Editing a minibinder against the arginine repressor of Staphylococcus felis

Target sequence: MLFMNKEERRILIKMIVQENHITSKRDILSIIRDKFNEYMSLSTITNDLKALHITKVPLDSSTYVFQVPENTPTTDHSAIINTLYQYDIQKIVISNHCLMIHTSPGFAQKLNYHIDALELPEILGSVSGNDFTLLMTSSNQCAQQLRLKLFGPHHNL

Starting binder sequence: SEAERTVAALARRLADAGALIRRDRIPDEDGRFILFSVLTVIHEARQENPGDPDILAQLDELDDTAARLYRQNVRNGRARRRRARRRR

Predicted complex (target, then binder):
Amino acid sequence: MLFMNKEERRILIKMIVQENHITSKRDILSIIRDKFNEYMSLSTITNDLKALHITKVPLDSSTYVFQVPENTPTTDHSAIINTLYQYDIQKIVISNHCLMIHTSPGFAQKLNYHIDALELPEILGSVSGNDFTLLMTSSNQCAQQLRLKLFGPHHNL
Amino acid sequence: SEAERTVAALARRLADAGALIRRDRIPDEDGRFILFSVLTVIHEARQENPGDPDILAQLDELDDTAARLYRQNVRNGRARRRRARRRR
């Protein structure tokens, strides 16, 4: 049986809650089973909902739905970058004070969004096209530090 | 448009992954990572294009394709592990 890791599972649960009217934990479990052929316990879902700060709120006078909080501090953009976008980063180049990231076509702006959400002080500005994101820093040392913060020392590019 | 480029990129990614998965030519862990990445980008594209019914319909079709391939990838992995256990 495939079991997605904790980061992937929590991203999936968040997406399910955002895309559907979810009134019970069993609804989440059924969607994961039916759509993805993955099986997990209600206790795991409970812990994930707590970690995501997802709570029930009123939809109408008799119905409560799970809701993801706006601007949640639990969004782990670094984990998203390294877990979900890793196959779409094709090359990372440092030139002087710039960190240049080449991606699969169509993914550069999505990657840039998650990087910007980290609000890293090393980034003075960014621009992306369809397959390229450029991050400007103040020095070569800052660009090296930024690469390490975003991708770690063992990135296979 | 940017939305149309994203849809085209997702379709190409799914076609490439699908060829590998249907032939059982990819470790199921790698297939999982690829398909989960696609599902995430689809979700984000929906959030960015809430008033575009043509784009949303295309994203729904890609979502269905990704889910079908994900389930096939799960089945491939289970079958592979079952065969390995019988040889022991």

Every structure and binding outcome described here is predicted by computation rather than measured.

1. Problem: Does binding survive D28Y, in helix 2 of the starting binder, intact? Solution: No, it is predicted to weaken. Binder D28 only grazes target L2, and the tyrosine variant cannot be placed reliably on the target, so the contacts do not explain the loss. The starting design remains the parent sequence, the best so far and the basis for the next variant.

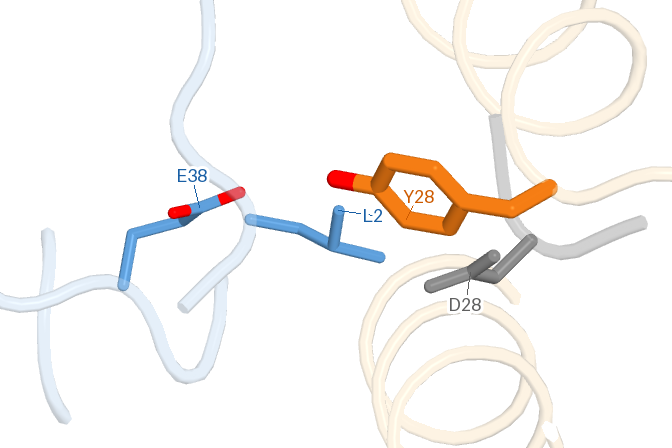
D28Y near target L2 and E38, with the old side chain gray, the new one orange and target residues blue. In every panel, a dashed line is a polar contact in that particular model; the text follows the consensus of the predictions, so the two can differ.

2. Problem: Does the V41S variant, edited in helix 2, bind less well than the parent sequence? Solution: Yes, less well, according to the prediction. Binder V41 rests against target F107 and K110, whereas the variant has no dependable pose. Small, polar serine is probably a poor substitute beside an aromatic ring and the hydrocarbon stem of a lysine.

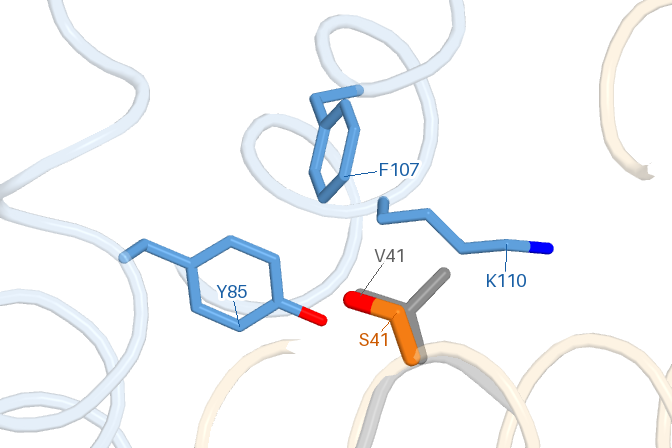
V41S laid onto the earlier pose, with target Y85, F107 and K110.

3. Problem: Does the E44Q variant lose affinity for the target? Solution: Yes, a large loss is predicted. Binder E44, in helix 2, lies against target H114 and hydrogen bonds to it. Glutamine has a similar shape but gives no convincing complex, which suggests that the negative charge matters in the starting pose. The parent sequence stays.

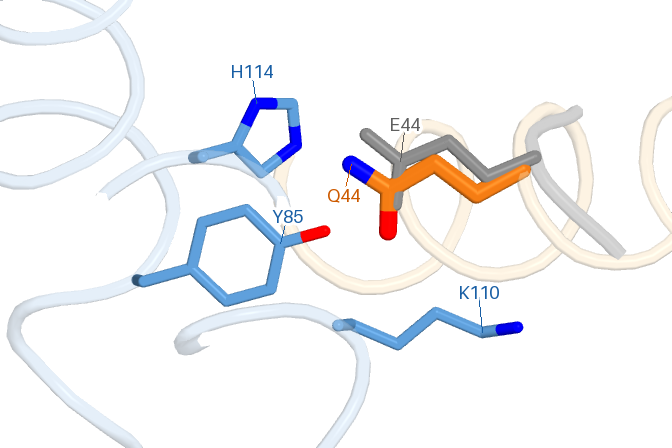
E44Q laid onto the earlier pose, with target Y85, K110 and H114.

4. Problem: Are R13W, F33A and N73L worth making together? Solution: Probably, yes. A large gain in binding is predicted. In helix 1, binder R13 forms a salt bridge with target D88, while W13 lies against target T83 and Q86. In helix 2, F33A gives up contact with target E8 and Y87. In helix 3, L73 meets target F3, where N73 has no steady partner. The binder shifts, bringing its D28 and Y70 against target F3 and its R32 against target E8, while its F36 leaves target I11 and its S37 loses a hydrogen bond to target D88. Enclosing the F3 ring plausibly helps, but no edit can be credited alone. All three enter the parent sequence.

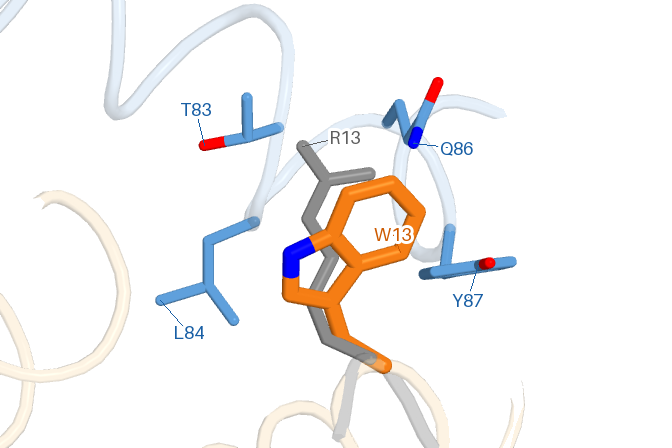
R13W with target T83, L84, Q86 and Y87, the old binder laid onto the new pose.

5. Problem: Does binding survive R5G, E48F and A67L intact? Solution: No, modelled binding weakens. R5G removes a helix 1 contact with target F107, and binder position 48 has no steady partner before or after. In helix 3, A67L keeps target K35 and adds target F36, but the pose moves and binder D63 loses its salt bridge to K35. The lost contacts, or glycine loosening a helix, may outweigh the added packing.

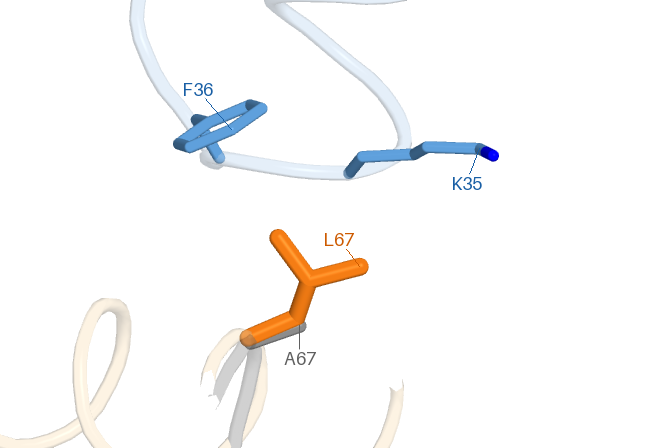
A67L with target K35 and F36, the old binder laid onto the new pose.

6. Problem: Does the variant with F36A, S37Q and E48L, all in helix 2, bind less well than the parent sequence? Solution: Yes, far less well in the prediction. Binder F36 nestles against target M4, E8 and L12, and alanine holds none of them. As the pose shifts, S37Q trades contact with target A79 for a glancing touch on S126, while position 48 stays unengaged. Losing the ring is a likely cause, though it is not isolated here.

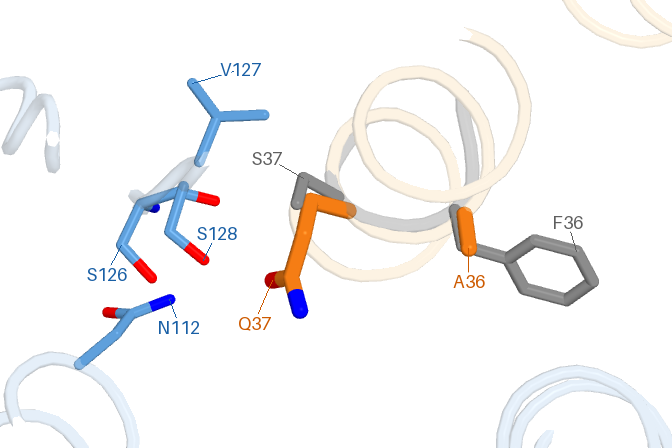
S37Q and F36A with target N112, S126, V127 and S128, the old binder laid onto the new pose.

7. Problem: Does the variant with E2Q, R32L and V41M lose affinity? Solution: Yes, computed affinity falls sharply. Binder E2, in helix 1, only brushes target K110. In helix 2, V41 now sits against target I80, while R32 lies along target F3, M4 and E8 and forms a salt bridge with E8. Leucine cannot supply that charge pairing, which may contribute, but the variant gives no trustworthy pose to inspect.

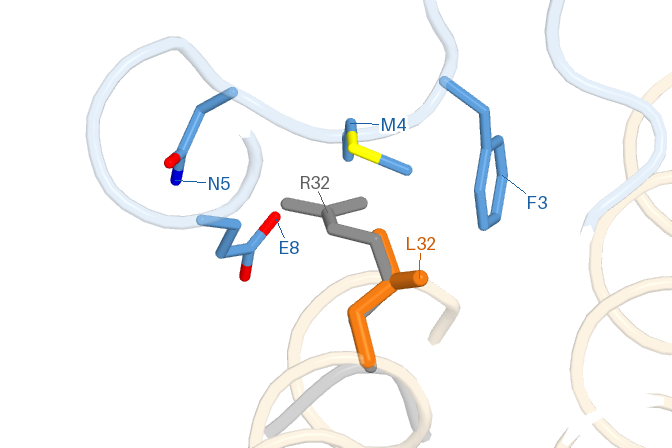
R32L laid onto the earlier pose, with target F3, M4, N5 and E8.

8. Problem: Is it worth combining S37T, R46I and E48R in helix 2? Solution: Probably not; binding is predicted to fall steeply. R46I removes packing and a salt bridge with target E19. S37T exchanges target A79 for a faint contact with I80, and position 48 again finds no partner. The shifted pose eases a like-charge approach between binder D63 and target E19, apparently too little to make up for the lost bridge.

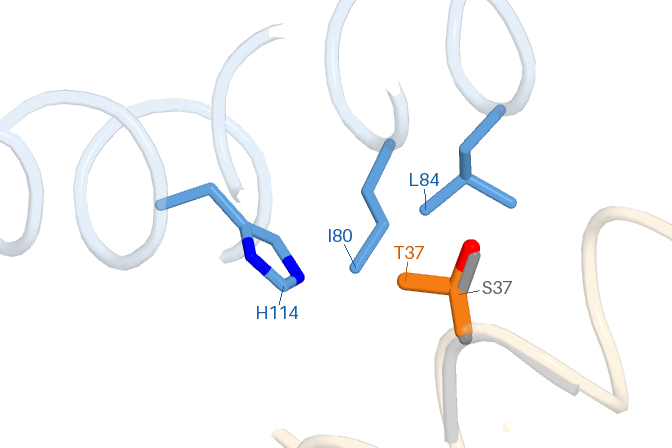
S37T with target I80, L84 and H114, the old binder laid onto the new pose.

9. Problem: Does binding survive S37P intact? Solution: No, it is expected to weaken. Binder position 37 moves from target A79 to T83, and binder F36 loses target M4, although binder D63 again draws away from target E19. Proline lacks the backbone hydrogen bond donor that a helix uses, so it may distort helix 2 right beside F36.

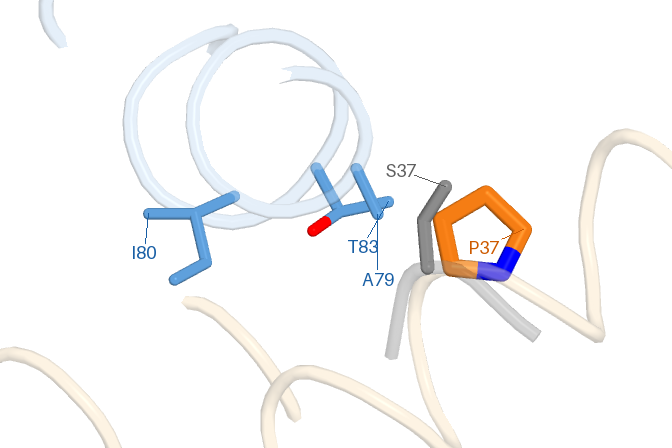
S37P with target A79, I80 and T83.

10. Problem: Does the variant with W13R, E44Q and Y70W bind less well than the parent sequence? Solution: Yes, much weaker binding is predicted. Binder W13 contacts target T83 and Q86, while E44 now only skims target T75 and I80. Binder Y70, in helix 3, fits against target F3, F36 and E38 and hydrogen bonds to E38. Tryptophan is bulkier and lacks the hydroxyl, so it may fit badly, but with combined edits and no reliable pose the cause stays open.

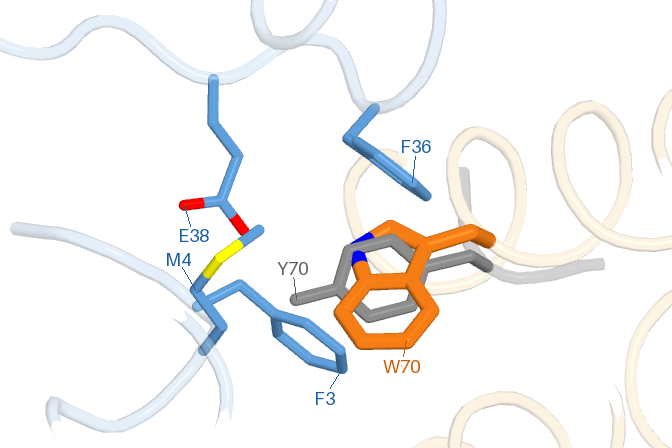
Y70W with target F3, M4, F36 and E38.

11. Problem: Does the V74A variant, edited in helix 3, lose affinity? Solution: No, it gains predicted affinity. Both valine and alanine touch target F3, but the pose adjusts and binder Y70 gains a hydrogen bond to the backbone of target M4. Binder R71 gives up packing against target K35, and binder R78 loses its hydrogen bond to the target N37 backbone. The smaller side chain may let the target's F3 loop settle more comfortably. V74A joins the parent sequence.

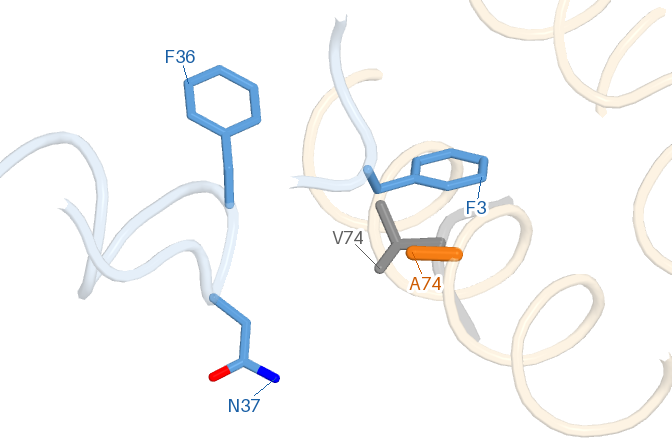
V74A with target F3, F36 and N37.

12. Problem: Are R5K, E44R and R71M worth making? Solution: Probably not; a large drop in binding is predicted. Binder positions 5 and 44 now lack steady contacts, and their edits add only a light touch between R44 and target I123. In helix 3, M71 keeps target F36 and N37 but cannot make arginine's hydrogen bond to the target K35 backbone. That loss or the charge reversal at 44 may be responsible, even though the shifted pose brings binder A67 against target F36.

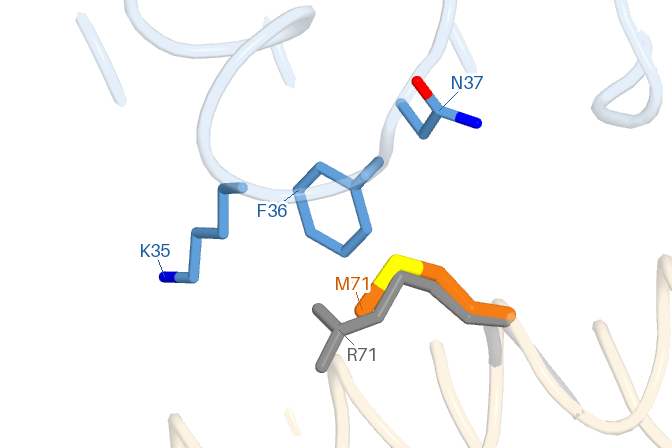
R71M with target K35, F36 and N37, the old binder laid onto the new pose.

13. Problem: Does binding survive D28G intact? Solution: No, it weakens in the model. Binder D28 leans on target F3, which glycine scarcely reaches. In the altered pose, binder A33 meets target V127 and binder S37 hydrogen bonds to the target S126 backbone. These gains seem not to repay the reduced cover for F3 or the added backbone flexibility.

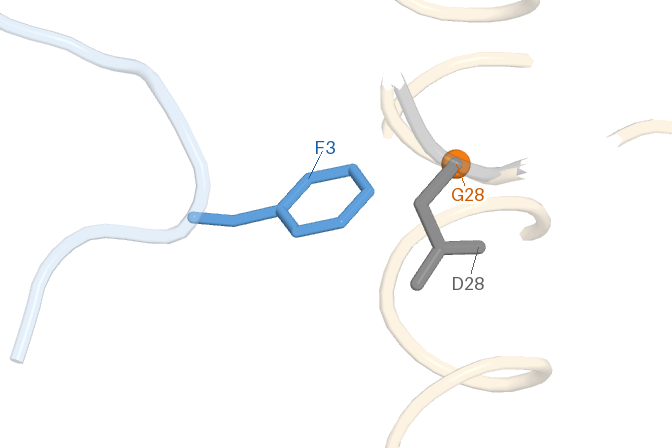
D28G with target F3, the old binder laid onto the new pose.

14. Problem: Does the variant with T40S, Y70W and A74Y bind less well than the parent sequence? Solution: Yes, it is predicted to bind far less well. Binder T40 grazes target I11 and M15, and serine grazes only M15. W70 keeps target F3, M4 and F36 but loses E38 and the hydrogen bonds to E38 and the M4 backbone. Y74 still touches target F3, and the shift brings binder F36 onto target I11 and L12. The lost hydrogen bonds and extra bulk at 74 are both plausible causes.

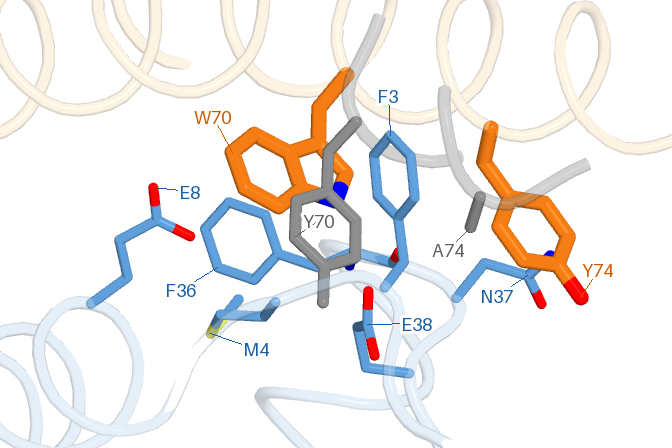
Y70W and A74Y with target F3, M4, E8, F36, N37 and E38.

15. Problem: Does the F36L variant lose affinity? Solution: Yes, a loss is predicted. Binder F36 lies against target M4 and E8. With leucine the pose changes, and the side chain keeps E8 but exchanges M4 for I11 and L12. Being hydrophobic seems only part of the requirement, with the broad, flat ring fitting better.

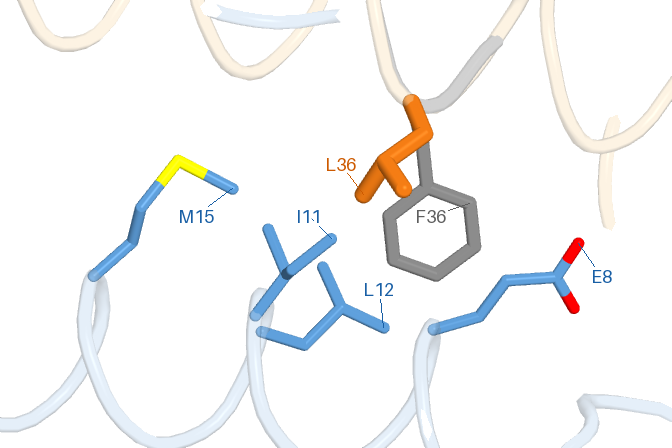
F36L with target E8, I11, L12 and M15, the old binder laid onto the new pose.

16. Problem: Is F36Q worth making in the binder? Solution: Probably not; binding is expected to fall a long way. The ring that meets target M4 and E8 is gone, and no credible pose emerges. Polar glutamine costs more than leucine, suggesting that this position needs nonpolar surface.

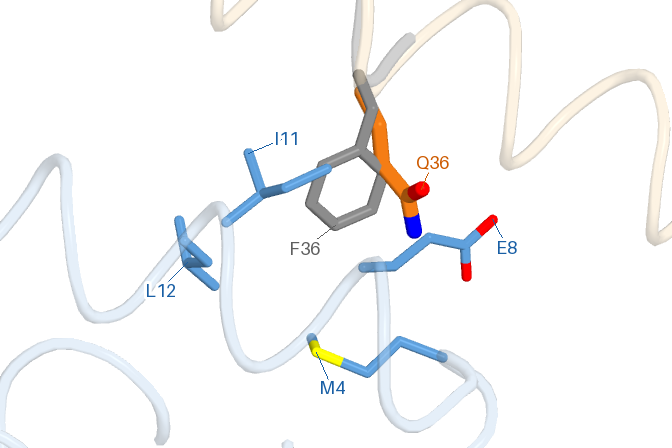
F36Q laid onto the earlier pose, with target M4, E8, I11 and L12.

17. Problem: Does binding survive T40I, in helix 2, intact? Solution: Yes, intact, with about the same predicted strength. Where threonine only brushes target I11 and M15, isoleucine presses against both and reaches D76 and A79. The pose shifts, adding a salt bridge from binder R5 to target D88 and contacts from binder T6 and A9 to target L84. These extra contacts bring no clear advantage, so the edit is not kept.

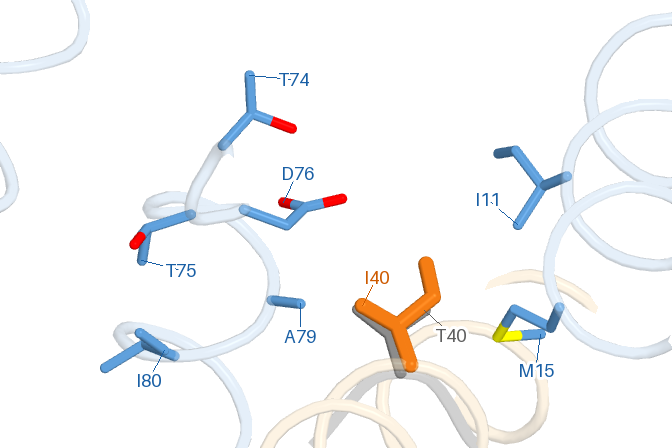
T40I with target I11, M15, D76, A79 and their neighbours.

The best design carries R13W, F33A, N73L and V74A. It has a confidently modelled interface and is predicted to bind far better than the starting binder.

Final binder sequence: SEAERTVAALARWLADAGALIRRDRIPDEDGRAILFSVLTVIHEARQENPGDPDILAQLDELDDTAARLYRQLARNGRARRRRARRRR

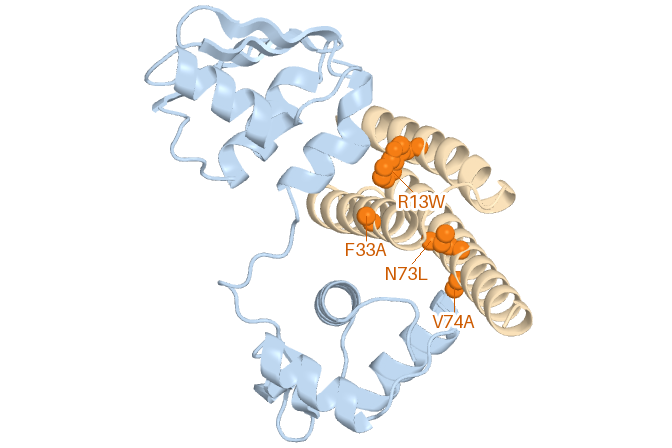
The whole final complex, with the target pale blue, the binder pale orange and side chains that differ from the start as orange spheres.

The predictions favor a binder whose helices 2 and 3 surround target F3, using D28, R32, Y70, a hydrophobic L73 and a small alanine at 74. They prefer phenylalanine at binder position 36, against target M4 and E8, and tyrosine at 70, where it hydrogen bonds to target E38 and the M4 backbone. Binder L39, Y70 and R71 cover target F36, and binder A67 sits against target K35.

Around this packing, the favored design pairs opposite charges: binder R32 with target E8, binder R46 with target E19, and binder D63 with target K35. Binder H43, never edited here, hydrogen bonds to target Q18 and E19, and binder R71 to the target K35 backbone.

Single edits argue against glycine or tyrosine at binder position 28, leucine and especially glutamine at 36, and proline at 37, as well as V41S and E44Q in the starting pose. Combined edits suggest, less directly, avoiding tryptophan at 70, a bulky ring at 74, and nonpolar replacements for R32, R46 or R71. Overall, the predictions favor preserving these well-matched contacts over simply adding more.